Substitutions in a minibinder against ribosomal protein uL18

The target is large ribosomal subunit protein uL18 from Mycoplasmatota, possibly a single domain of it.

Target sequence: MAKLSRNQARKAKNLKIRTKITGTAERPRLSVFRSHMNFSAQLIDDSKSITIVGITTAKKGSKEYHGNIKSAHELGLKFAKMIKEKNVSKIVFDRSGYLYHGRVKAFAEALRSEGIEF

Starting binder sequence: SAHMERKLRATLRRMRRYAATHPVSPENMRLLERLERKLANGEADYDDLMDAYDVFDMIQMENAQ

The predicted pose of the binder on its target:
Amino acid sequence: MAKLSRNQARKAKNLKIRTKITGTAERPRLSVFRSHMNFSAQLIDDSKSITIVGITTAKKGSKEYHGNIKSAHELGLKFAKMIKEKNVSKIVFDRSGYLYHGRVKAFAEALRSEGIEF
Amino acid sequence: SAHMERKLRATLRRMRRYAATHPVSPENMRLLERLERKLANGEADYDDLMDAYDVFDMIQMENAQ
């Protein structure tokens, strides 16, 4: 039996997490994406298949490096305010198959420091 | 890919050199060892390289205080 490719293994990991984690309008799902240069997040209402709000460290036309813990933390502080502006205080945090450390952890802790519950 | 594995190996080597002269928390040492095992077993993927960058960032932050 052939071993799963790296891309297939990552997709399978993400699918497994998705089948266990869903969001609603009252408690949306917060999904994160981590790349070498940037970090991003989306707040998703799975019942309507919509993105409520999203944020990214990426800037159009910029190749500036934001792939560090400090940038993820700052993004989390900013995103928490955006989430509260949408009248949301409770979420389901979806690690998107990433380990809970580094940028993912820093982002999550920043959200909690701003009063987002999960 | 050979390129990703080369970068991961280099990053892990840099972390080991840093750890020889600086304390590393048990949690971060376990993460480092996990990544080394995955690379050795041919199981490392691109997310493991991203994890390595994060671990190194954390190790350096622990010693910046």

All structures and binding outcomes here are computed predictions, and none comes from an experiment.

1. M50E is favored by the calculation over the starting design. Met50, on the binder's third helix, lies against target Arg34, Ser35 and His36. Glu50 keeps touching His36, hydrogen bonds to it, and engages target Arg103 through a salt bridge and a backbone hydrogen bond. An acid seems to suit this basic patch, even though binder Asp57 loses its hydrogen bond to the target Ile69 backbone. This mutant becomes the template, meaning the best design so far, on which the next is built.

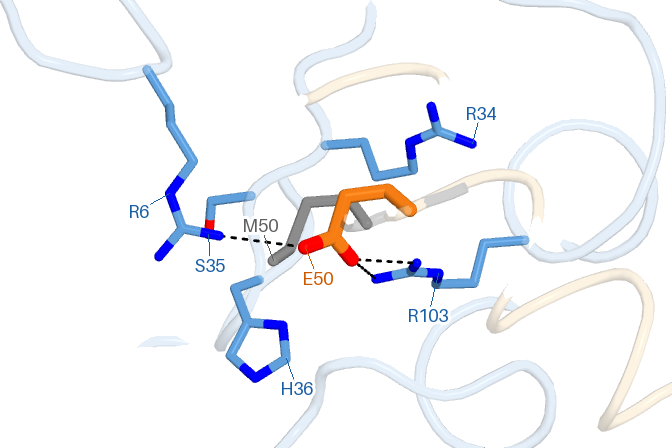
M50E near target Arg34, Ser35, His36 and Arg103, with the old side chain gray, the new one orange and target residues blue. Each close-up shows one of several predicted models, with close polar atoms joined by dashes; the text follows the consensus of the predictions, so the two can differ.

2. With D57E, the modelled interaction gets stronger. Asp57, further along helix 3, only grazes target Asn68 and Ile69. Glu57 settles against both and restores the hydrogen bond to the Ile69 backbone. The charge is unchanged, so the extra methylene probably supplies the missing reach. Glu57 joins the template.

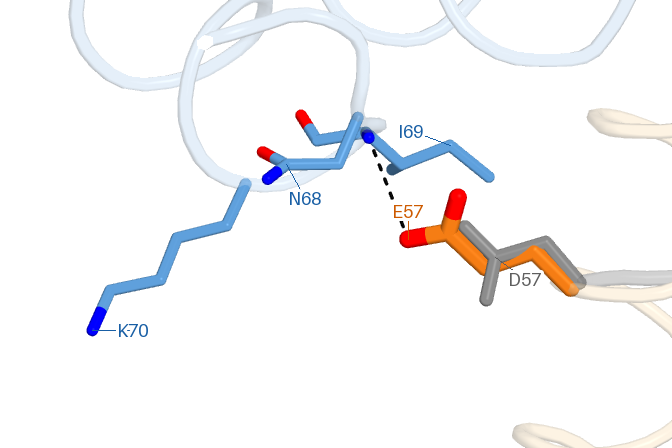
D57E beside target Asn68, Ile69 and Lys70.

3. S1K with D54S is far less likely to bind, by the model, and yields no reliable bound arrangement. Binder Ser1 has no lasting target contact. Asp54, in the middle of helix 3, forms salt bridges with target Arg34 and Arg103, rests against Gly102 and Arg103, and hydrogen bonds to the Arg103 backbone. Losing that network is the likelier cause, although the pair doesn't separate the effects.

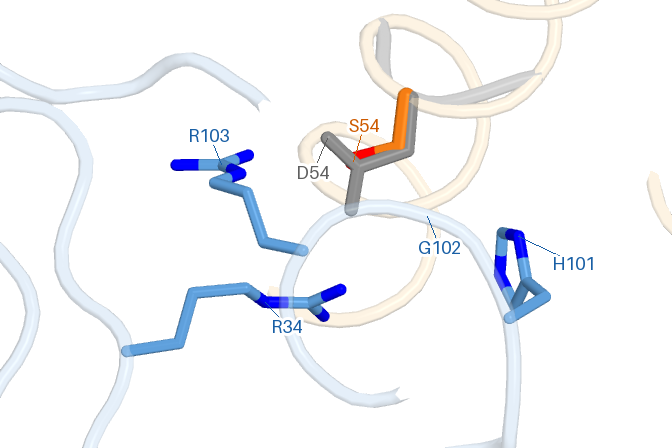
D54S, overlaid on the template's pose, with target Arg34, His101, Gly102 and Arg103.

4. D47N plus M58T, both on helix 3, is predicted to stabilize the complex. Asn47 keeps the aspartate's backbone hydrogen bond to target Arg34 and its contact with Tyr98, and adds further hydrogen bonding to that arginine. Met58 touches target Gly102, whereas the smaller Thr58 sits against His101, which binder Asp51 stops touching. Either substitution could account for the gain, and both are carried forward.

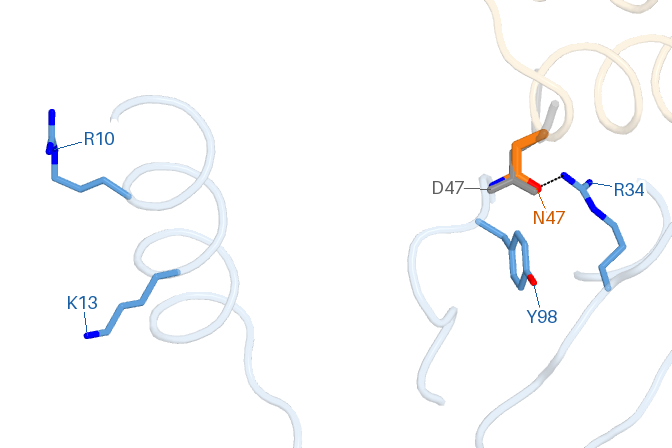
D47N among target Arg10, Lys13, Arg34 and Tyr98.

5. E57A is expected to reduce affinity sharply. Alanine hardly reaches target Ile69, and gives up the glutamate's contact with Asn68 and hydrogen bond to the Ile69 backbone. Binder Asp51 regains contact with target His101, evidently without compensating. Position 57 appears to need both length and a hydrogen bond acceptor, so Glu57 stays.

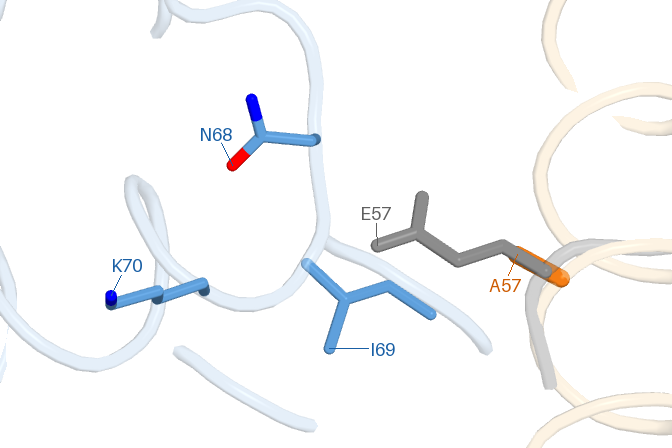
E57A next to target Asn68, Ile69 and Lys70.

6. R34Q together with D51S is disfavored by the calculation. The binder's own Arg34, on helix 2, leans on target Leu99, while Gln34 finds no stable partner. On helix 3, Ser51 replaces the salt bridge from Asp51 to the target's Arg34 with a hydrogen bond. Giving up the charge pairing is a plausible cost, but the glutamine may contribute too. Neither is kept.

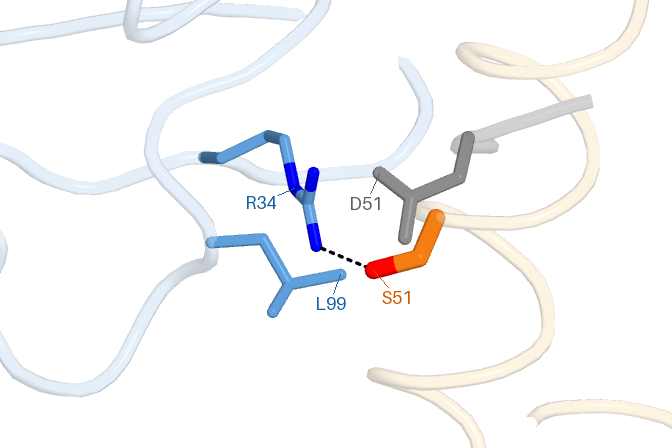
D51S with target Arg34 and Leu99.

7. R34S leaves the modelled interaction essentially unchanged. Binder Ser34 loses the arginine's contact with target Leu99 and makes no steady replacement. That contact therefore looks dispensable, which points toward D51S as the problem in mutant 6, though glutamine itself is not tested alone. The template retains its arginine.

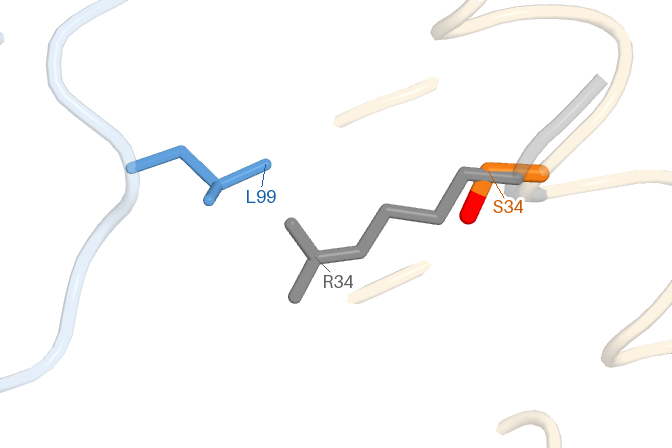
R34S near target Leu99.

8. The calculation strongly disfavors D54N, and cannot place the binder with confidence. Asparagine is almost the same size as aspartate and can still hydrogen bond, but it cannot form salt bridges with target Arg34 and Arg103. This suggests that the negative charge at binder position 54 is critical, and that D54S could alone explain mutant 3.

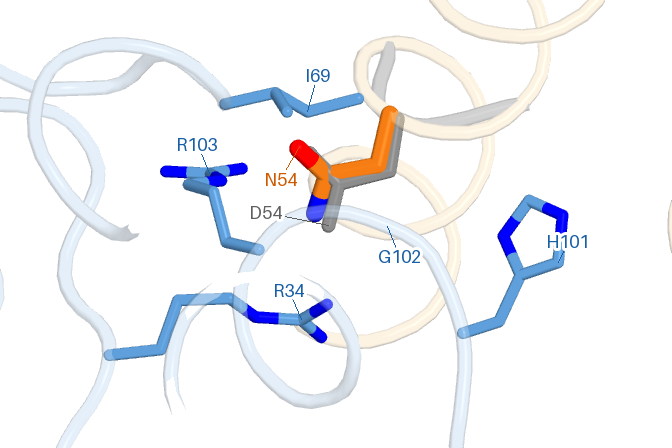
D54N, overlaid on the template's pose, amid target Arg34, Ile69, His101, Gly102 and Arg103.

9. Combining R34F and E57L makes binding much less likely, by the model, with no dependable docking. Phenylalanine replaces the binder arginine beside target Leu99. Leucine might seem a good neighbor for target Ile69, but its side chain cannot accept the backbone hydrogen bond that Glu57 does. The earlier single substitutions make position 57 the main suspect, without clearing the bulky Phe34.

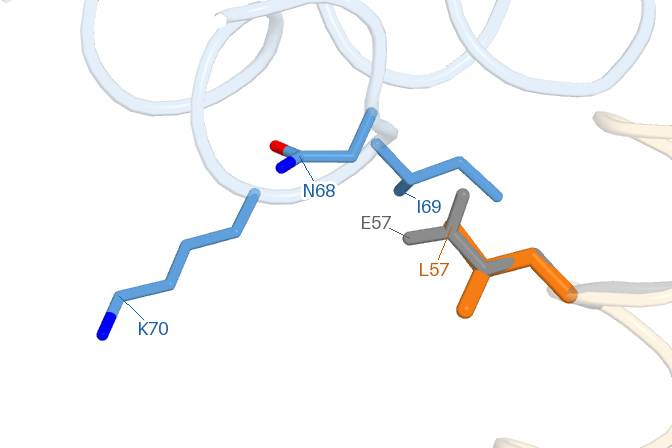
E57L, overlaid on the template's pose, by target Asn68, Ile69 and Lys70.

10. E57Y is predicted to destabilize the complex severely, and no trustworthy binding mode emerges. Tyrosine has length and a polar tip, but its rigid, uncharged ring presumably cannot reproduce the way glutamate lies along target Asn68 and Ile69 while bonding to the backbone. Reach alone seems insufficient, and the template keeps Glu57.

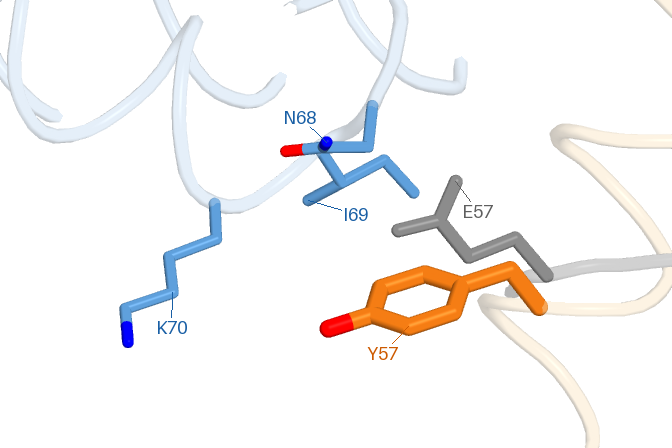
E57Y alongside target Asn68, Ile69 and Lys70.

11. For D54H, the expected affinity falls steeply and the binder's position becomes uncertain. Histidine puts a larger, mostly neutral ring where the carboxylate pairs with target Arg34 and Arg103. Crowding near Gly102 may add to the damage, but the asparagine result suggests that losing the charge is enough.

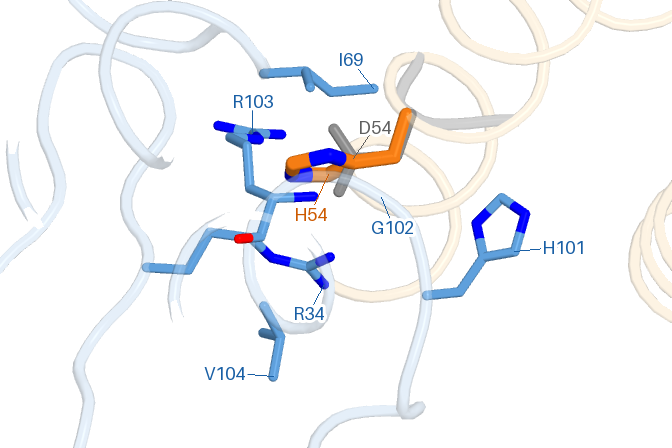
D54H, overlaid on the template's pose, with target Arg34, Ile69, His101, Gly102 and Arg103.

12. V55L is about as likely to bind as the template, by the model. Val55 on helix 3 rests against target His101, which the longer leucine only brushes. Meanwhile, binder Asp51 picks up contact with His101, and Glu50 loses its backbone hydrogen bond to target Arg103. These shifts may cancel or simply matter little, and Val55 remains.

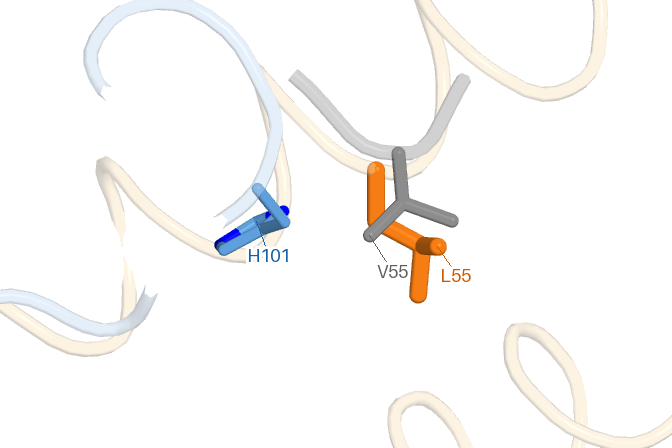
V55L beside target His101.

13. The calculation is largely indifferent to L31V. Leu31 reaches from helix 2 to target His101, while the shorter valine only skims His101 and Leu99. Again, binder Asp51 gains contact with His101 and Glu50 drops its backbone hydrogen bond to target Arg103. Close packing from position 31 seems optional, and the template is unchanged.

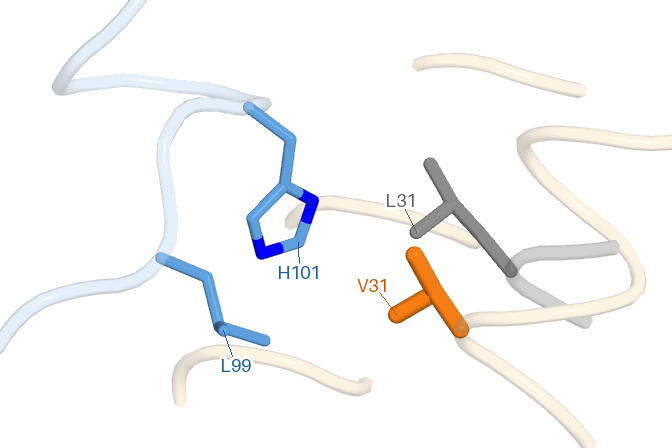
L31V near target Leu99 and His101.

14. With V55Q and T58L, the modelled interaction gets much weaker. Both original binder residues lie against target His101. Gln55 scarcely touches it, and Leu58 contacts target Ile69 instead, while binder Met61 loses its own contact with Ile69. Leucine may be displacing the methionine, or loosening both positions from His101 may be too much. Neither substitution can be blamed individually, and both are dropped.

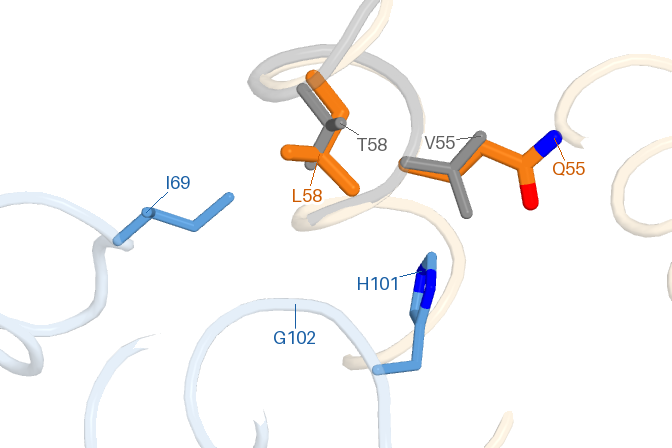
T58L and V55Q with target Ile69, His101 and Gly102.

15. D54Q is expected to cost a great deal of affinity, and gives no convincing complex. Glutamine offers more reach than asparagine, but is just as unable to form salt bridges with target Arg34 and Arg103. Serine, asparagine, histidine and glutamine differ in shape, so their shared lack of negative charge is the simplest explanation for the results at binder position 54.

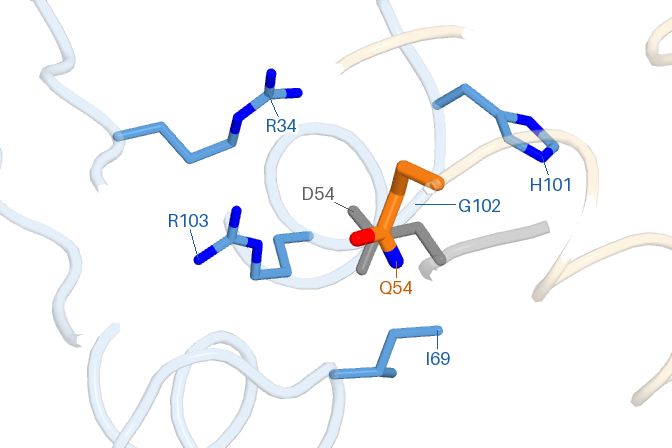
D54Q surrounded by target Arg34, Ile69, His101, Gly102 and Arg103.

16. D51L is heavily disfavored by the calculation, which finds no well-defined pose. Leucine removes the salt bridge between binder Asp51 and target Arg34, and offers the arginine no polar partner. The smaller predicted loss in mutant 6, where Ser51 still hydrogen bonds to it, fits a preference for polar groups here.

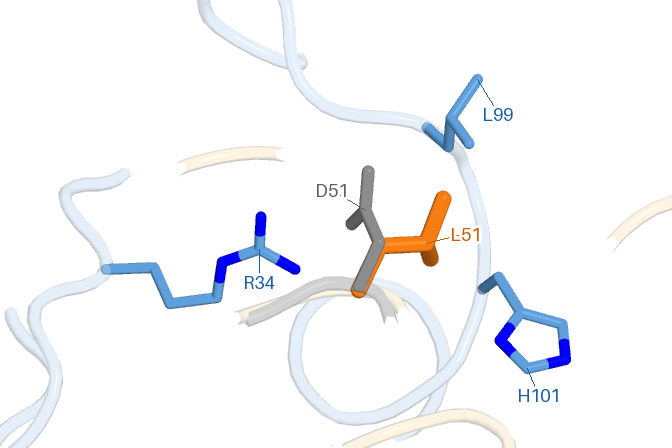
D51L, overlaid on the template's pose, near target Arg34, Leu99 and His101.

17. The predicted complex is greatly destabilized by E50Y. Binder Tyr50 lies against target Arg34, Ser35 and His36, much as the original methionine does, but lacks the glutamate's hydrogen bond to His36 and its interactions with Arg103. Renewed contact between binder Asp51 and target His101 doesn't rescue it. Covering this surface appears to be worth less than matching its polarity.

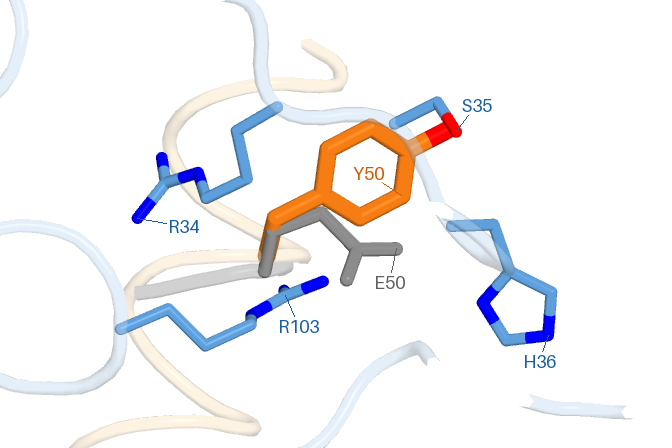
E50Y against target Arg34, Ser35, His36 and Arg103.

18. L31F paired with E50F is far less likely to bind, by the model, and has no credible placement on the target. Phe31 adds bulk where binder Leu31 meets target His101, and Phe50 removes the carboxylate serving target His36 and Arg103. Given the tyrosine result, Phe50 could be sufficient to explain the loss, so this says little about Phe31.

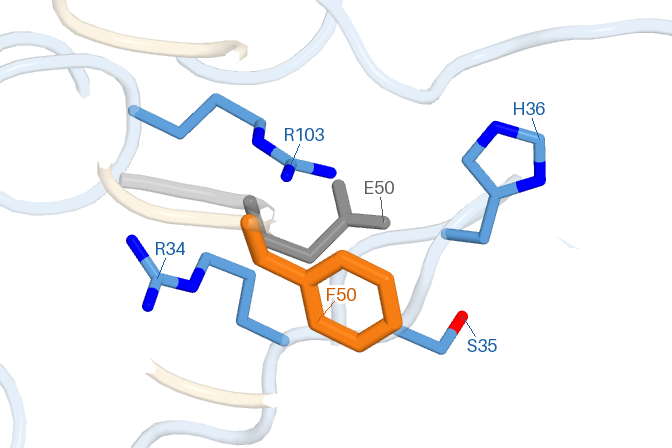
E50F with target Arg34, Ser35, His36 and Arg103.

19. D51E is expected to reduce affinity. Glu51 preserves the salt bridge to target Arg34 and adds packing against that arginine and Leu99, while binder Tyr46 gains contact with target Arg6. However, binder Arg34 leaves Leu99, and binder Asn47 loses its backbone hydrogen bond to target Arg34. The longer side chain probably disturbs its neighbors, so the lengthening that helps at position 57 doesn't transfer here. Asp51 stays.

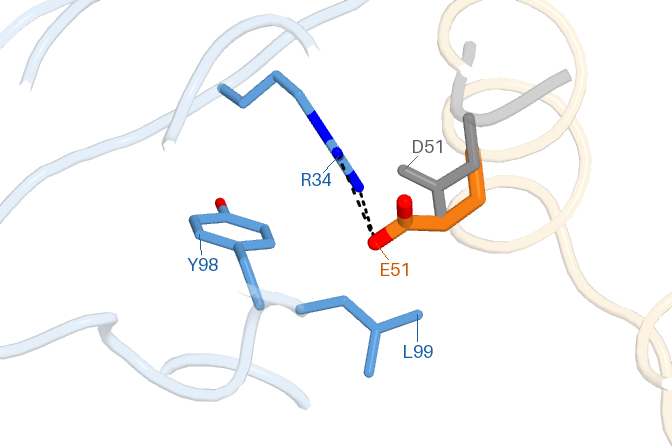
D51E among target Arg34, Tyr98 and Leu99.

The best design overall is mutant 4, carrying D47N, M50E, D57E and M58T. It is much more likely to bind than the starting design, by the model, and its interface is predicted with confidence.

Final binder sequence: SAHMERKLRATLRRMRRYAATHPVSPENMRLLERLERKLANGEADYNDLEDAYDVFETIQMENAQ

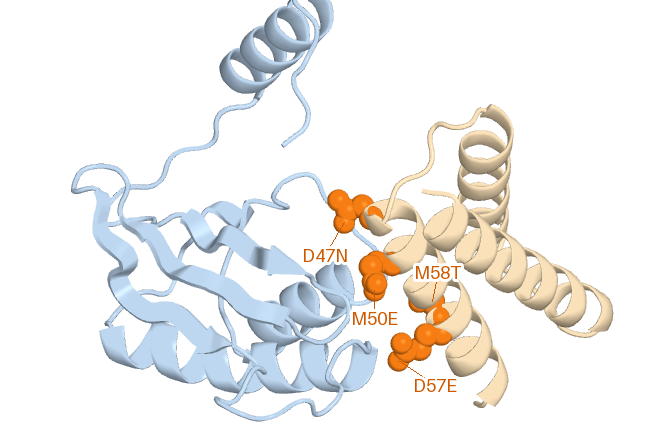
The final complex, with the target pale blue, the binder pale orange and side chains that differ from the start as orange spheres.

For this target, the predictions favor a helix presenting acids of well-matched length. Binder Asp54 pairs with target Arg34 and Arg103, Asp51 with target Arg34, and Glu50 with His36 and Arg103. Glu57 reaches the Ile69 backbone, and does better there than the shorter aspartate. Asn47 against target Arg34 and Tyr98, and Thr58 against His101, are supported only as a pair.

Around this core, the calculation tolerates serine at binder position 34, valine at 31 and leucine at 55, each separately and without gain. Binder Asn28 hydrogen bonds to target His101, Tyr53 rests on His36 and Met61 on Ile69, but their importance is untested.

The predictions argue against removing the charge at binder position 54, even with an amide, and against aromatics at 50, leucine or glutamate at 51, alanine or tyrosine at 57, and Gln55 combined with Leu58. They favor keeping each carboxylate within reach of its partner over trading it for hydrophobic bulk.